# Designing an antibody against YhbY

The target is the ribosome assembly RNA-binding protein YhbY from a Porticoccaceae bacterium.

Target sequence: MCTNNISKKYLRSLGHKLKPIVFISKNGLSENIKTEIVDAIERHELIKIKIASNCRVEKSRLSKQICEENNAKLIQEIGSIILIFRSSHNPNPKLSNLLRMRDKT

Starting antibody Fv, numbered sequentially along each chain: VH: EVQLVESGGGLVQPGGSLRLSCAASEITLSDYRMRWVRQAPGKGLEWVSDIFGGGYTLYADSVKGRFSISRDNSKNTMYLQMSDLRAEDTAVYYCARIVYKRGYAMDVWGQGTTVTVSS VL: DIQMTQSPASLSASVGDRVTISCQASQDVGGELNWYQHKPGRAPKLLIFDADKLHTGVPSRFSGSGSGTHFTLTISSLQPEDIATYYCLQDSIGSVTFGGGTKVEIK

Computed backbone of the complex, before any changes:
């Protein structure tokens, strides 16, 4: 399957139906939270993360760090929520938010 | 062997308060998403609240504003502070560990502690 | 919020029978559905995660299937120790919902 041509516009349209699955507190990225993000993005490929910070500079910094550490694309930012994407090595069609929604285009 | 042990249940009047405890052994609680689930007499299982490893909390609508989940990492113990208790809060309360790699399933449960709200 | 409708509410079957329990979600949950067994006086026990994956130590007579909105738990050959109430669970953050349960009894 060719995945290199997946547009941000298409990924945003899929993301509208998603709720955040990872929640980052004011304490930032603990090792447990980093593990949770690694697991979530591998399982679902397209995920929302809620960053509980009142500081826009800190939120932007965490968003960049998350994407860089996970080799993920930032698809959208909506208030305290970011939508990120990374193709998984062996995606499960029942769990991947990309694969399970592709037939509905 | 990983174990979760609930305590703090009992008989309380409507409008009263209780604090439930969930003590963990052989795991560090802050490494996991933890959950309270309850079962009222003759009813099914009902989600109550979650606390994430990073400290973020979620509540069922039925308890929001009345219950508060928390964790004391130095005691490796999770708490459920229950306030403004009502008859419908009568239940066995279980704590459980959530495992991310197994579909966010609850792979370890406590034995439960009973809360009875009665005048 | 996602509603989970589980059927039947109870059933009675003989040892060796094939038993099927259904769970219907009001919205598409993909494969994010788990099954639990709850025996009176004991803690609930995980059986199936991610709709169709067997948890470690669970007998192979248990299986799960489905995706989207319709899911099943199957016991291929009912045993006396399988007397319990069975619950499906979906976990959508902020909306964690169990099915109403299916009580399984031996005739």
């Amino acid at each position: 399957m060719c995945t290199n041509n997946i547009s941000k516009k298409y990924l945003r349209s899929l993301g509208h139906k998603l709720k955040p699955i990872v929640f980052i507190s004011k304490n930032g990225l603990s090792e447990n939270i980093k593990t949770e993000i690694v697991d979530a993005i591998e399982r679902h490929e397209l995920i929302k993360i809620k960053i509980a910070s009142n500081c826009r500079v800190e939120k932007s910094r965490l968003s960049k760090q998350i994407c860089e550490e996970n080799n993920a694309k930032l698809i959208q930012e909506i208030g305290s929520i970011i939508l990120i994407f990374r193709s998984s090595h062996n995606p499960n069609p029942k769990l991947s938010n990309l694969l399970r929604m592709r037939d509905k285009t | 062997e990983v174990q979760l042990v609930e305590s703090g249940g009992g008989l309380v009047q409507p409008g009263g308060s209780l604090r439930l405890s969930c003590a963990a052994s052989e795991i560090t609680l802050s490494d996991y998403r933890m959950r309270w689930v309850r079962q009222a007499p003759g009813k099914g299982l009902e989600w109550v609240s979650d606390i994430f490893g990073g400290g973020y909390t979620l509540y069922a609508d039925s308890v929001k504003g009345r219950f508060s989940i928390s964790r004391d990492n130095s005691k490796n113990t999770m708490y459920l502070q229950m306030s403004d208790l009502r008859a419908e809060d009568t239940a066995v309360y279980y704590c459980a560990r959530i495992v991310y790699k197994r579909g966010y399933a609850m792979d370890v449960w406590g034995q439960g502690t009973t809360v009875t709200v009665s005048s | 919020d996602i509603q989970m409708t589980q059927s039947p509410a109870s059933l009675s079957a003989s040892v060796g029978d094939r038993v099927t329990i259904s769970c219907q979600a009001s919205q598409d949950v993909g494969g994010e559905l788990n099954w639990y067994q709850h025996k009176p006086g004991r803690a609930p026990k995980l059986l199936i995660f991610d709709a169709d994956k067997l948890h470690t130590g669970v007998p192979s007579r248990f299986s799960g299937s489905g995706s989207g909105t319709h899911f099943t738990l199957t016991i291929s050959s009912l045993q006396p120790e399988d007397i319990a109430t069975y619950y499906c669970l979906q976990d959508s953050i902020g909306s964690v919902t169990f099915g109403g349960g299916t009580k399984v009894e031996i005739k």

All structures and binding effects described here are computed predictions, and none has been measured.

## The heavy-chain loops

Q: If heavy-chain Y100M were the only difference from the starting design, would binding remain the same?

A: No, it is predicted to increase. In CDR-H3, Tyr100 hydrogen-bonds to the target's Glu36 and packs against Glu36 and Asp39. Met100 gives up that bond but keeps the packing and adds Ala40, suggesting that a flexible, nonpolar chain fits this helix better. This mutant becomes the running best.

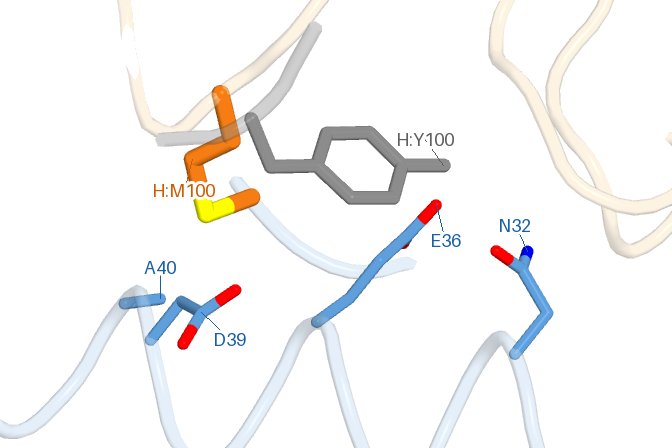
Heavy-chain Y100M beside Glu36, Asp39 and Ala40, with the old side chain gray, the new one orange and target residues blue. Here and below, any dashes link polar atoms that lie close in one sampled model; a bond that most other predictions lack is treated as absent in the text.

Q: For heavy-chain Y56D with Y104K, which way does binding move?

A: Neither way, by prediction. In CDR-H2, Asp56 only grazes the target's Phe23, where tyrosine packed. In CDR-H3, Lys104 loses tyrosine's contacts with the target's Ile21 and His44. A new backbone hydrogen bond from heavy-chain Lys101 to the target's Arg43 may help compensate. Neither change is kept.

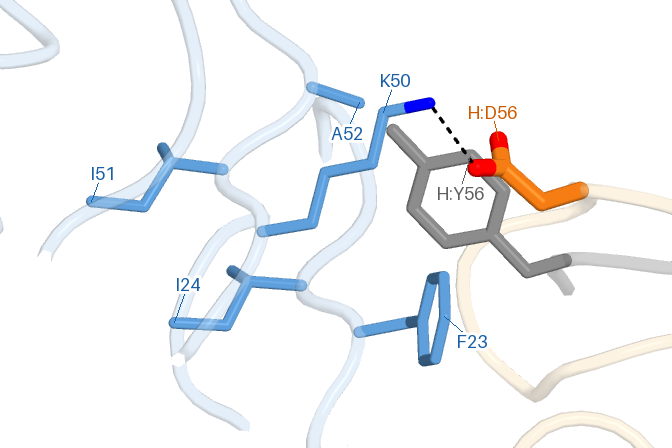
Heavy-chain Y56D near the target's Phe23 and Lys50.

## The light-chain loops

Q: Does light-chain V29I with S95E improve binding?

A: Yes, in the model. Ile29 in CDR-L1 only brushes the target's Arg100, as valine did, and Glu95 in CDR-L3 makes no steady contact. The benefit may be indirect, since light-chain Asp91 gains a salt bridge and a backbone hydrogen bond to the target's Lys19. Both changes carry forward, with their separate roles unknown.

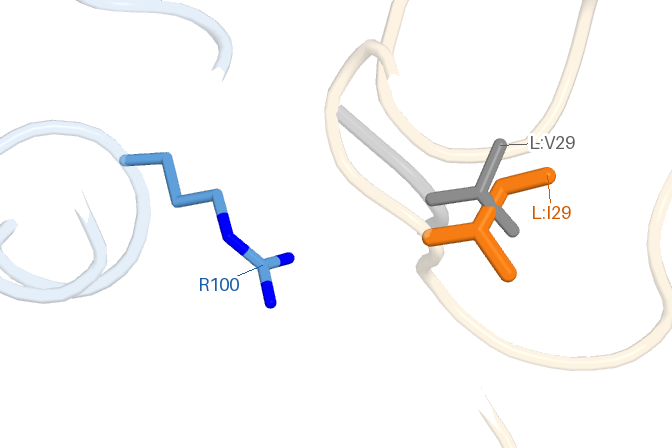
Light-chain V29I near the target's Arg100.

Q: Consider light-chain S92W. Does it raise, lower or preserve binding?

A: It lowers predicted binding sharply. Ser92 in CDR-L3 hardly meets the target, whereas tryptophan packs against its Leu18 and Lys19. However, light-chain Asp91 and Gly94 lose their bonds to Lys19, and a new salt bridge from light-chain Glu95 does not make up the difference. The bulky ring probably disturbs the loop's grip, and it is dropped.

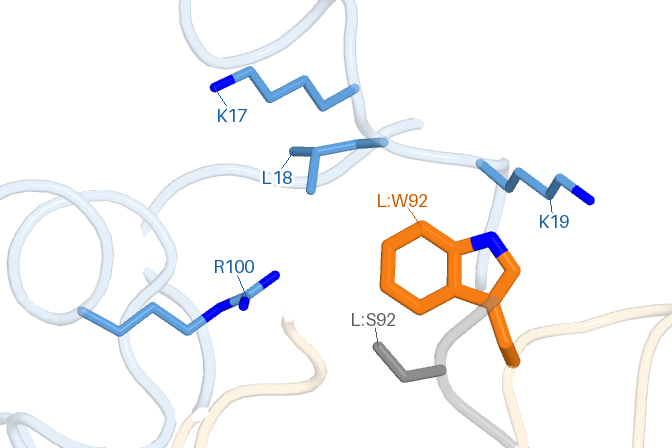
Light-chain S92W beside the target's Leu18 and Lys19.

Q: With heavy-chain G53Q and light-chain D91N, would binding stay the same?

A: No, it is expected to decrease. Gln53 in CDR-H2 reaches the target's Asn32, which glycine did not. Uncharged Asn91 loses aspartate's salt bridge and backbone bond to the target's Lys19, although light-chain Glu95 picks up that lysine. Losing the original pairing is a plausible cause, but neither change is tested alone, and neither stays.

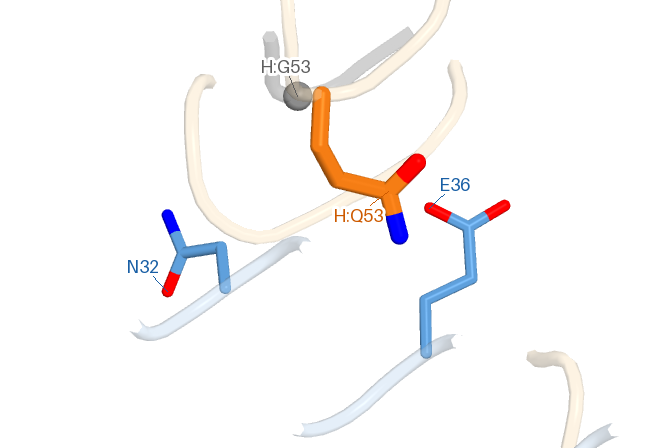
Heavy-chain G53Q near the target's Asn32 and Glu36.

Q: For light-chain G31D with S92A, in which direction does binding go?

A: Steeply downward in the prediction, with no reliable bound arrangement. Gly31 in CDR-L1 had a backbone-to-backbone hydrogen bond with the target's Lys94, while Ser92 only skimmed Lys19 and Arg100. A side chain at 31 may obstruct that close approach, though alanine could also contribute. Both are discarded.

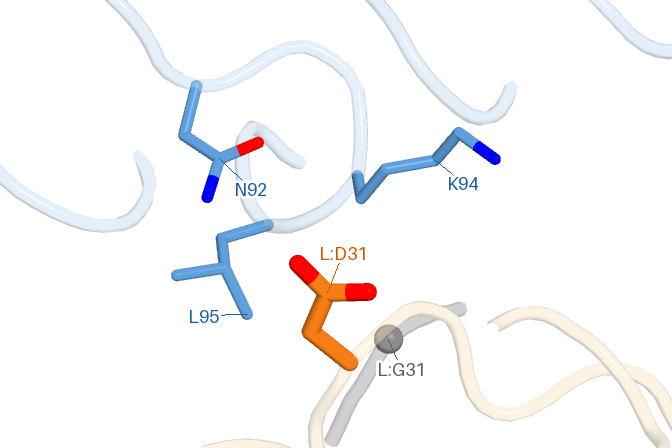
Light-chain G31D near the target's Asn92, Lys94 and Leu95.

Q: Does light-chain G30A improve binding?

A: No, predicted binding is far worse, and the antibody cannot be placed confidently. Gly30 has only glancing contact with the target's Lys94 and Arg100, so lost contacts explain little. Glycine allows backbone angles that other residues resist, and CDR-L1 may need them here. Glycine stays.

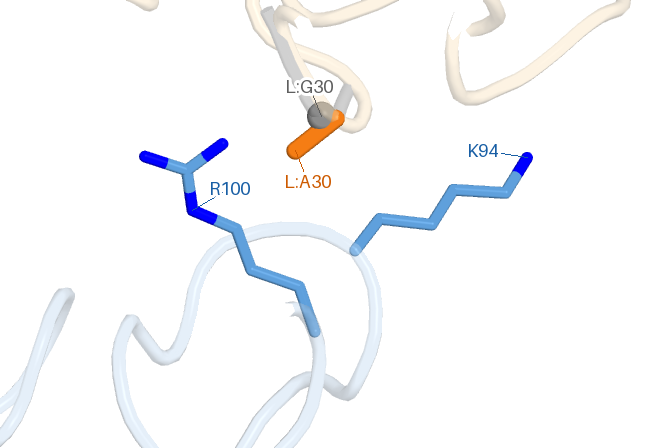
Light-chain G30A near the target's Lys94 and Arg100.

## Around the target's strands and helix

Q: Consider heavy-chain F52Q. Does it raise, lower or preserve binding?

A: It preserves modelled binding. Glutamine in CDR-H2 packs against the target's Phe23 just as phenylalanine does, while heavy-chain Arg33 gains bonds to the target's Ile21 and Glu36. An aromatic ring seems optional here, but with no clear gain, Phe52 remains.

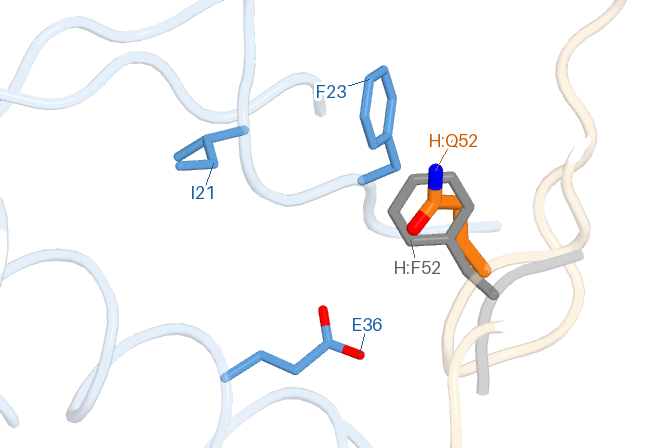
Heavy-chain F52Q beside the target's Ile21, Phe23 and Glu36.

Q: If heavy-chain I98G and R102L were the only differences from the running best, would binding hold level?

A: No, it is predicted to rise. Neither original CDR-H3 residue has steady target contact. Gly98 has none either, and Leu102 just brushes the target's Arg43. Their neighbours, Met100 and Lys101, gain backbone hydrogen bonds to Arg43, and Met100 reaches the target's Ile21, although light-chain Asp91 lets go of Lys19. The loop may settle better with added flexibility or with less positive charge near Arg43. Both changes are kept.

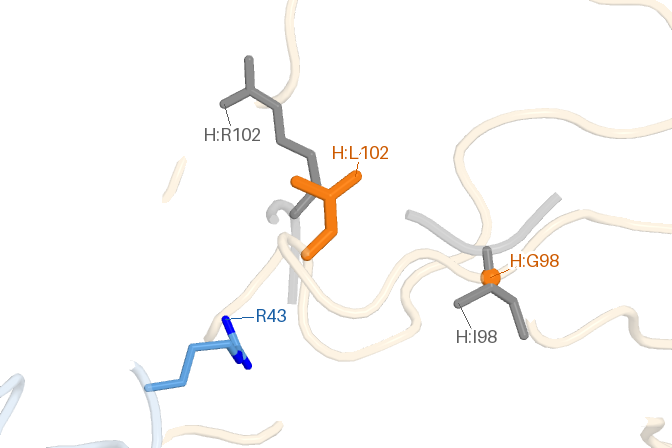
Heavy-chain R102L and I98G with the target's Arg43.

Q: For heavy-chain G54S with Y104S, which way does binding shift?

A: Upward, as computed. Gly54 in CDR-H2 barely meets the target, but serine hydrogen-bonds to the backbone of its Phe23 and packs along Phe23, Ile24 and Ser25. A small hydroxyl seems well suited to this strand. Ser104 gives up tyrosine's bond to the target's Ile21 backbone, while light-chain Asp91 regains its backbone bond to Lys19. The pair joins the running best and shares the credit.

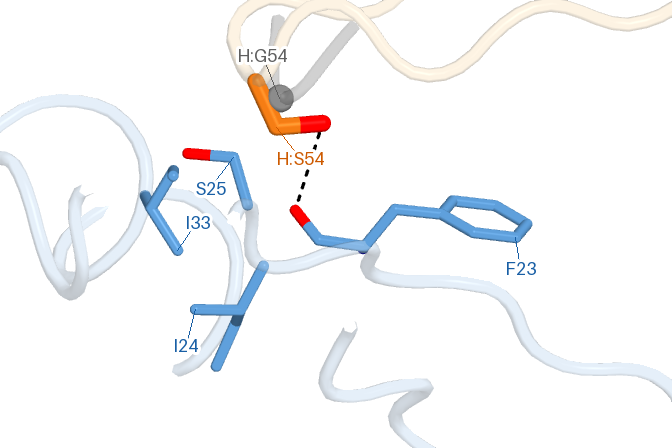
Heavy-chain G54S beside the target's Phe23, Ile24 and Ser25.

Q: Does heavy-chain K101R with light-chain G94Q improve binding?

A: No, it makes predicted binding worse. Arg101 still packs on the target's Asp39 and bonds to Arg43, but loses lysine's salt bridge to Asp39 despite having the same charge. Gln94 trades glycine's backbone bond to the target's Lys19 for packing there and a bond to Pro20. Light-chain Glu32 also loses its salt bridge to the target's Arg100. The lost charge pairs may explain the decline, and neither change is kept.

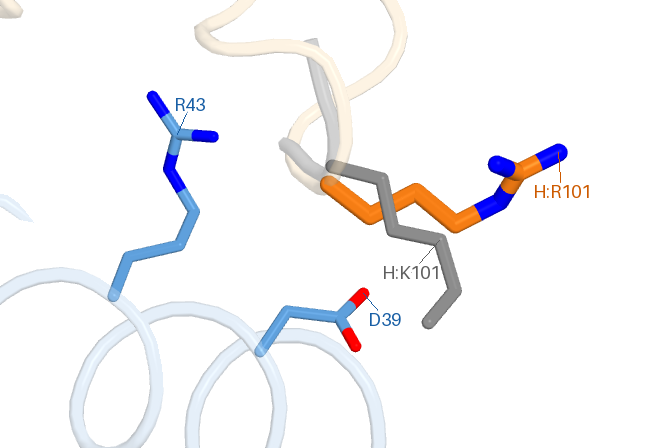
Heavy-chain K101R beside the target's Asp39 and Arg43.

Q: Consider heavy-chain S54V with light-chain D50Y. Does it raise, lower or preserve binding?

A: It lowers expected binding greatly, leaving no trustworthy complex. Valine lacks the hydroxyl that bonded to the target's Phe23 backbone. Tyrosine in CDR-L2 removes an aspartate that paired with the target's Arg43 and packed against Leu95. Either loss could be responsible, and both changes are dropped.

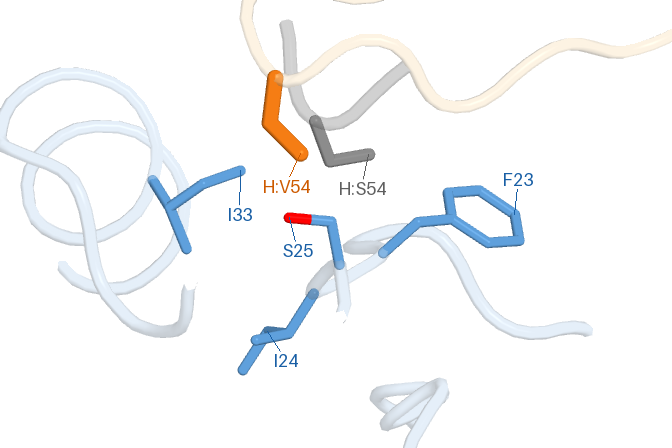
Heavy-chain S54V near the target's Phe23, Ile24 and Ser25.

Q: If heavy-chain D31N were the only difference from the running best, would binding remain the same?

A: Yes, roughly, in the model. Asparagine in CDR-H1 keeps aspartate's packing against the target's Asn32 and adds a backbone hydrogen bond. That partner is neutral, so the charge probably matters little. Asp31 stays.

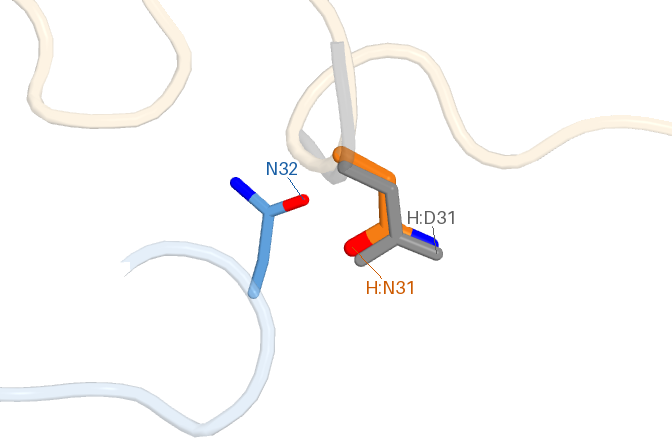
Heavy-chain D31N beside the target's Asn32.

Q: For heavy-chain M100V, in which direction does binding go?

A: Downward, by prediction. Met100 spans the target's Ile21, Glu36, Asp39 and Ala40, and its backbone bonds to Arg43. Short, branched valine retains only Glu36. Being nonpolar is apparently not enough without methionine's reach, so Met100 remains.

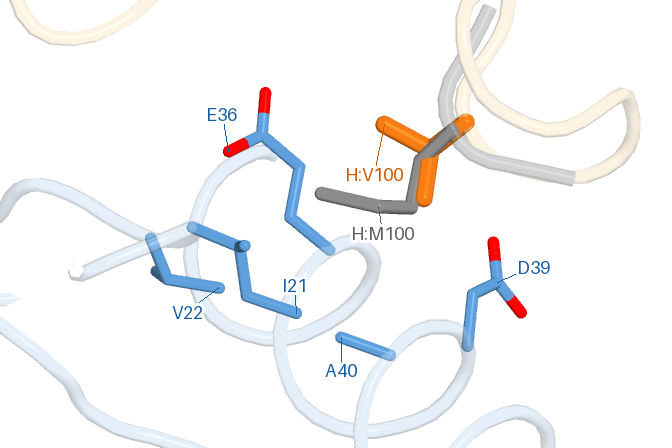
Heavy-chain M100V near the target's Ile21, Glu36, Asp39 and Ala40.

## CDR-H1 and the loops on both chains

Q: Does heavy-chain R33N improve binding?

A: No, it is predicted to be roughly neutral. Neither arginine nor asparagine at this CDR-H1 position holds a steady target contact, which may explain the tolerance. Small contact gains in CDR-H2 bring no clear benefit, and Arg33 stays.

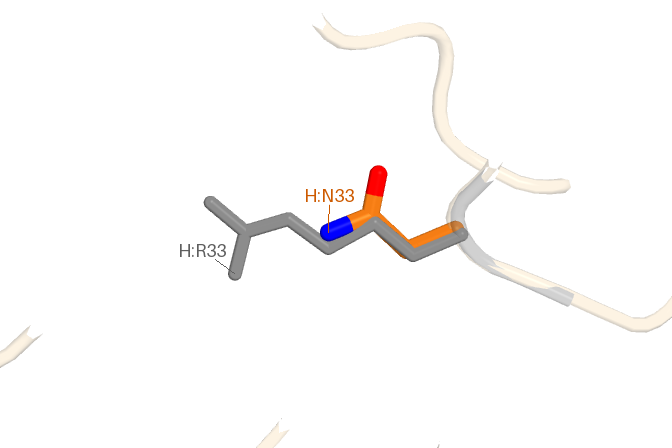
Heavy-chain R33N, with no target residue close enough to draw.

Q: Consider heavy-chain L102A with light-chain E32Q. Does it raise, lower or preserve binding?

A: It lowers computed binding drastically, and no dependable placement emerges. Leu102 only grazed the target's Arg43, but Glu32 in CDR-L1 packed against its His44 and formed a salt bridge with Arg100. Neutral glutamine cannot form that bridge, making it the likelier cause, though the pair is not separated. Neither is kept.

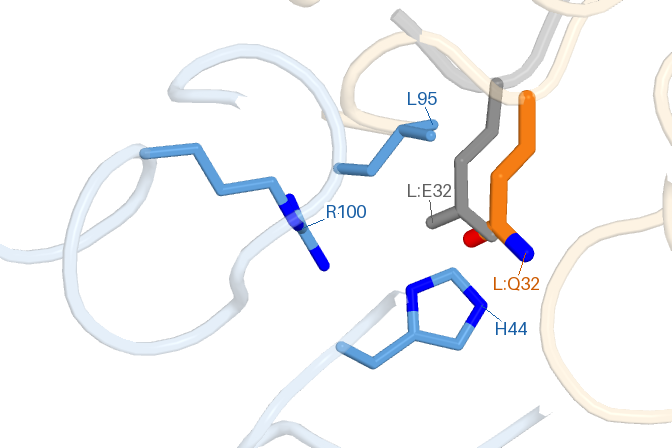
Light-chain E32Q near the target's His44, Leu95 and Arg100.

Q: With heavy-chain F52L and light-chain G31E, would binding stay the same?

A: No, it is predicted to fall steeply, with no convincing bound structure. Phe52 packed against the target's Phe23, and Gly31 bonded to its Lys94 backbone. Position 52 tolerated glutamine, while both mutants replacing Gly31 fare badly. That points toward the glycine, although each includes a second change. Both original residues remain.

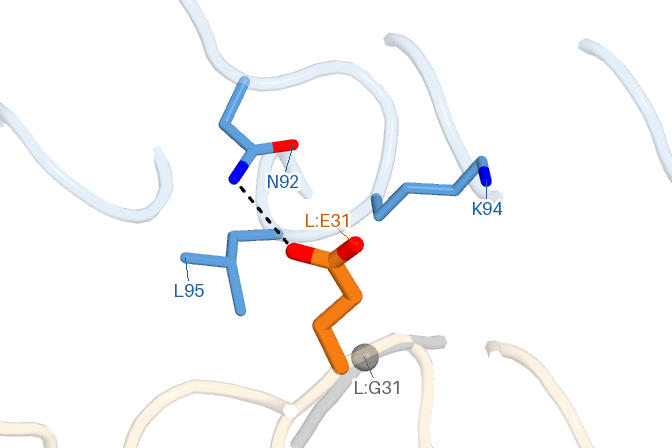
Light-chain G31E near the target's Asn92, Lys94 and Leu95.

Q: For heavy-chain Y56R, which way does binding move?

A: Sharply downward in the model. Tyr56 packs against the target's Phe23 and Lys50, whereas arginine keeps only Phe23. Heavy-chain Phe52 also loses its packing on Phe23, and Ser54 its hydrogen bond. Positive charge near Lys50 may unsettle CDR-H2, which would fit aspartate being tolerated here in an earlier paired mutant. Tyr56 stays.

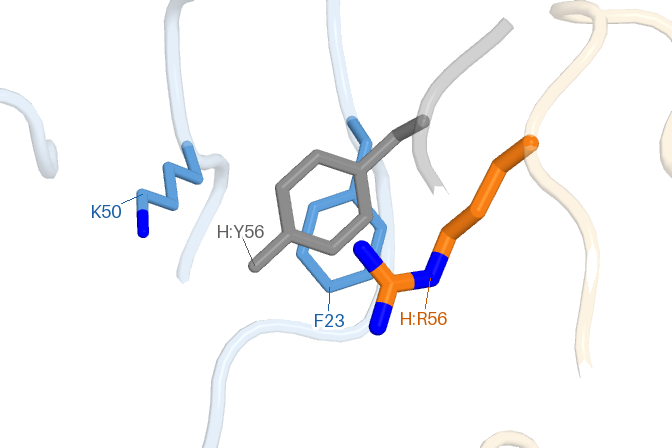
Heavy-chain Y56R beside the target's Phe23 and Lys50.

## What YhbY wants from a binder

The best design overall carries heavy-chain G54S, I98G, Y100M, R102L and Y104S with light-chain V29I and S95E. It is predicted to bind far better than the start, with a confidently modelled interface.

Final sequence: VH: EVQLVESGGGLVQPGGSLRLSCAASEITLSDYRMRWVRQAPGKGLEWVSDIFGSGYTLYADSVKGRFSISRDNSKNTMYLQMSDLRAEDTAVYYCARGVMKLGSAMDVWGQGTTVTVSS VL: DIQMTQSPASLSASVGDRVTISCQASQDIGGELNWYQHKPGRAPKLLIFDADKLHTGVPSRFSGSGSGTHFTLTISSLQPEDIATYYCLQDSIGEVTFGGGTKVEIK

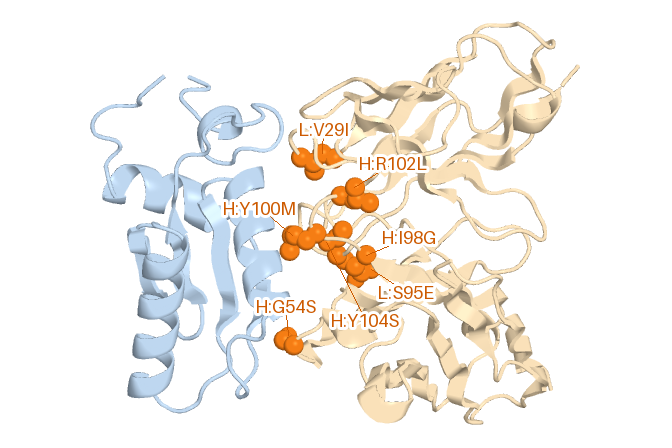
The final complex, with the target pale blue, the binder pale orange and side chains that differ from the start as orange spheres.

On the heavy chain, the predictions favor a long, flexible, nonpolar residue at 100 against the target's helix, with Lys101 pairing with Asp39. Along the target's Phe23 strand, they favor a small hydroxyl at 54, flanked by packing from 52 and Tyr56. Heavy-chain positions 31, 33 and 52 each tolerate a neutral amide.

On the light chain, they favor acidic residues facing the target's positive charges: Asp28 and Glu32 at Arg100, Asp50 at Arg43, Asp52 at Lys94 and Asp91 at Lys19. They also favor glycine at 30 and probably at 31 and 94, though the evidence for those two and for the acids comes only from contacts or paired changes.

The clearest things to avoid, by prediction, are a side chain at light-chain 30, a bulky ring at light-chain 92, arginine at heavy-chain 56 and a short, branched residue at heavy-chain 100.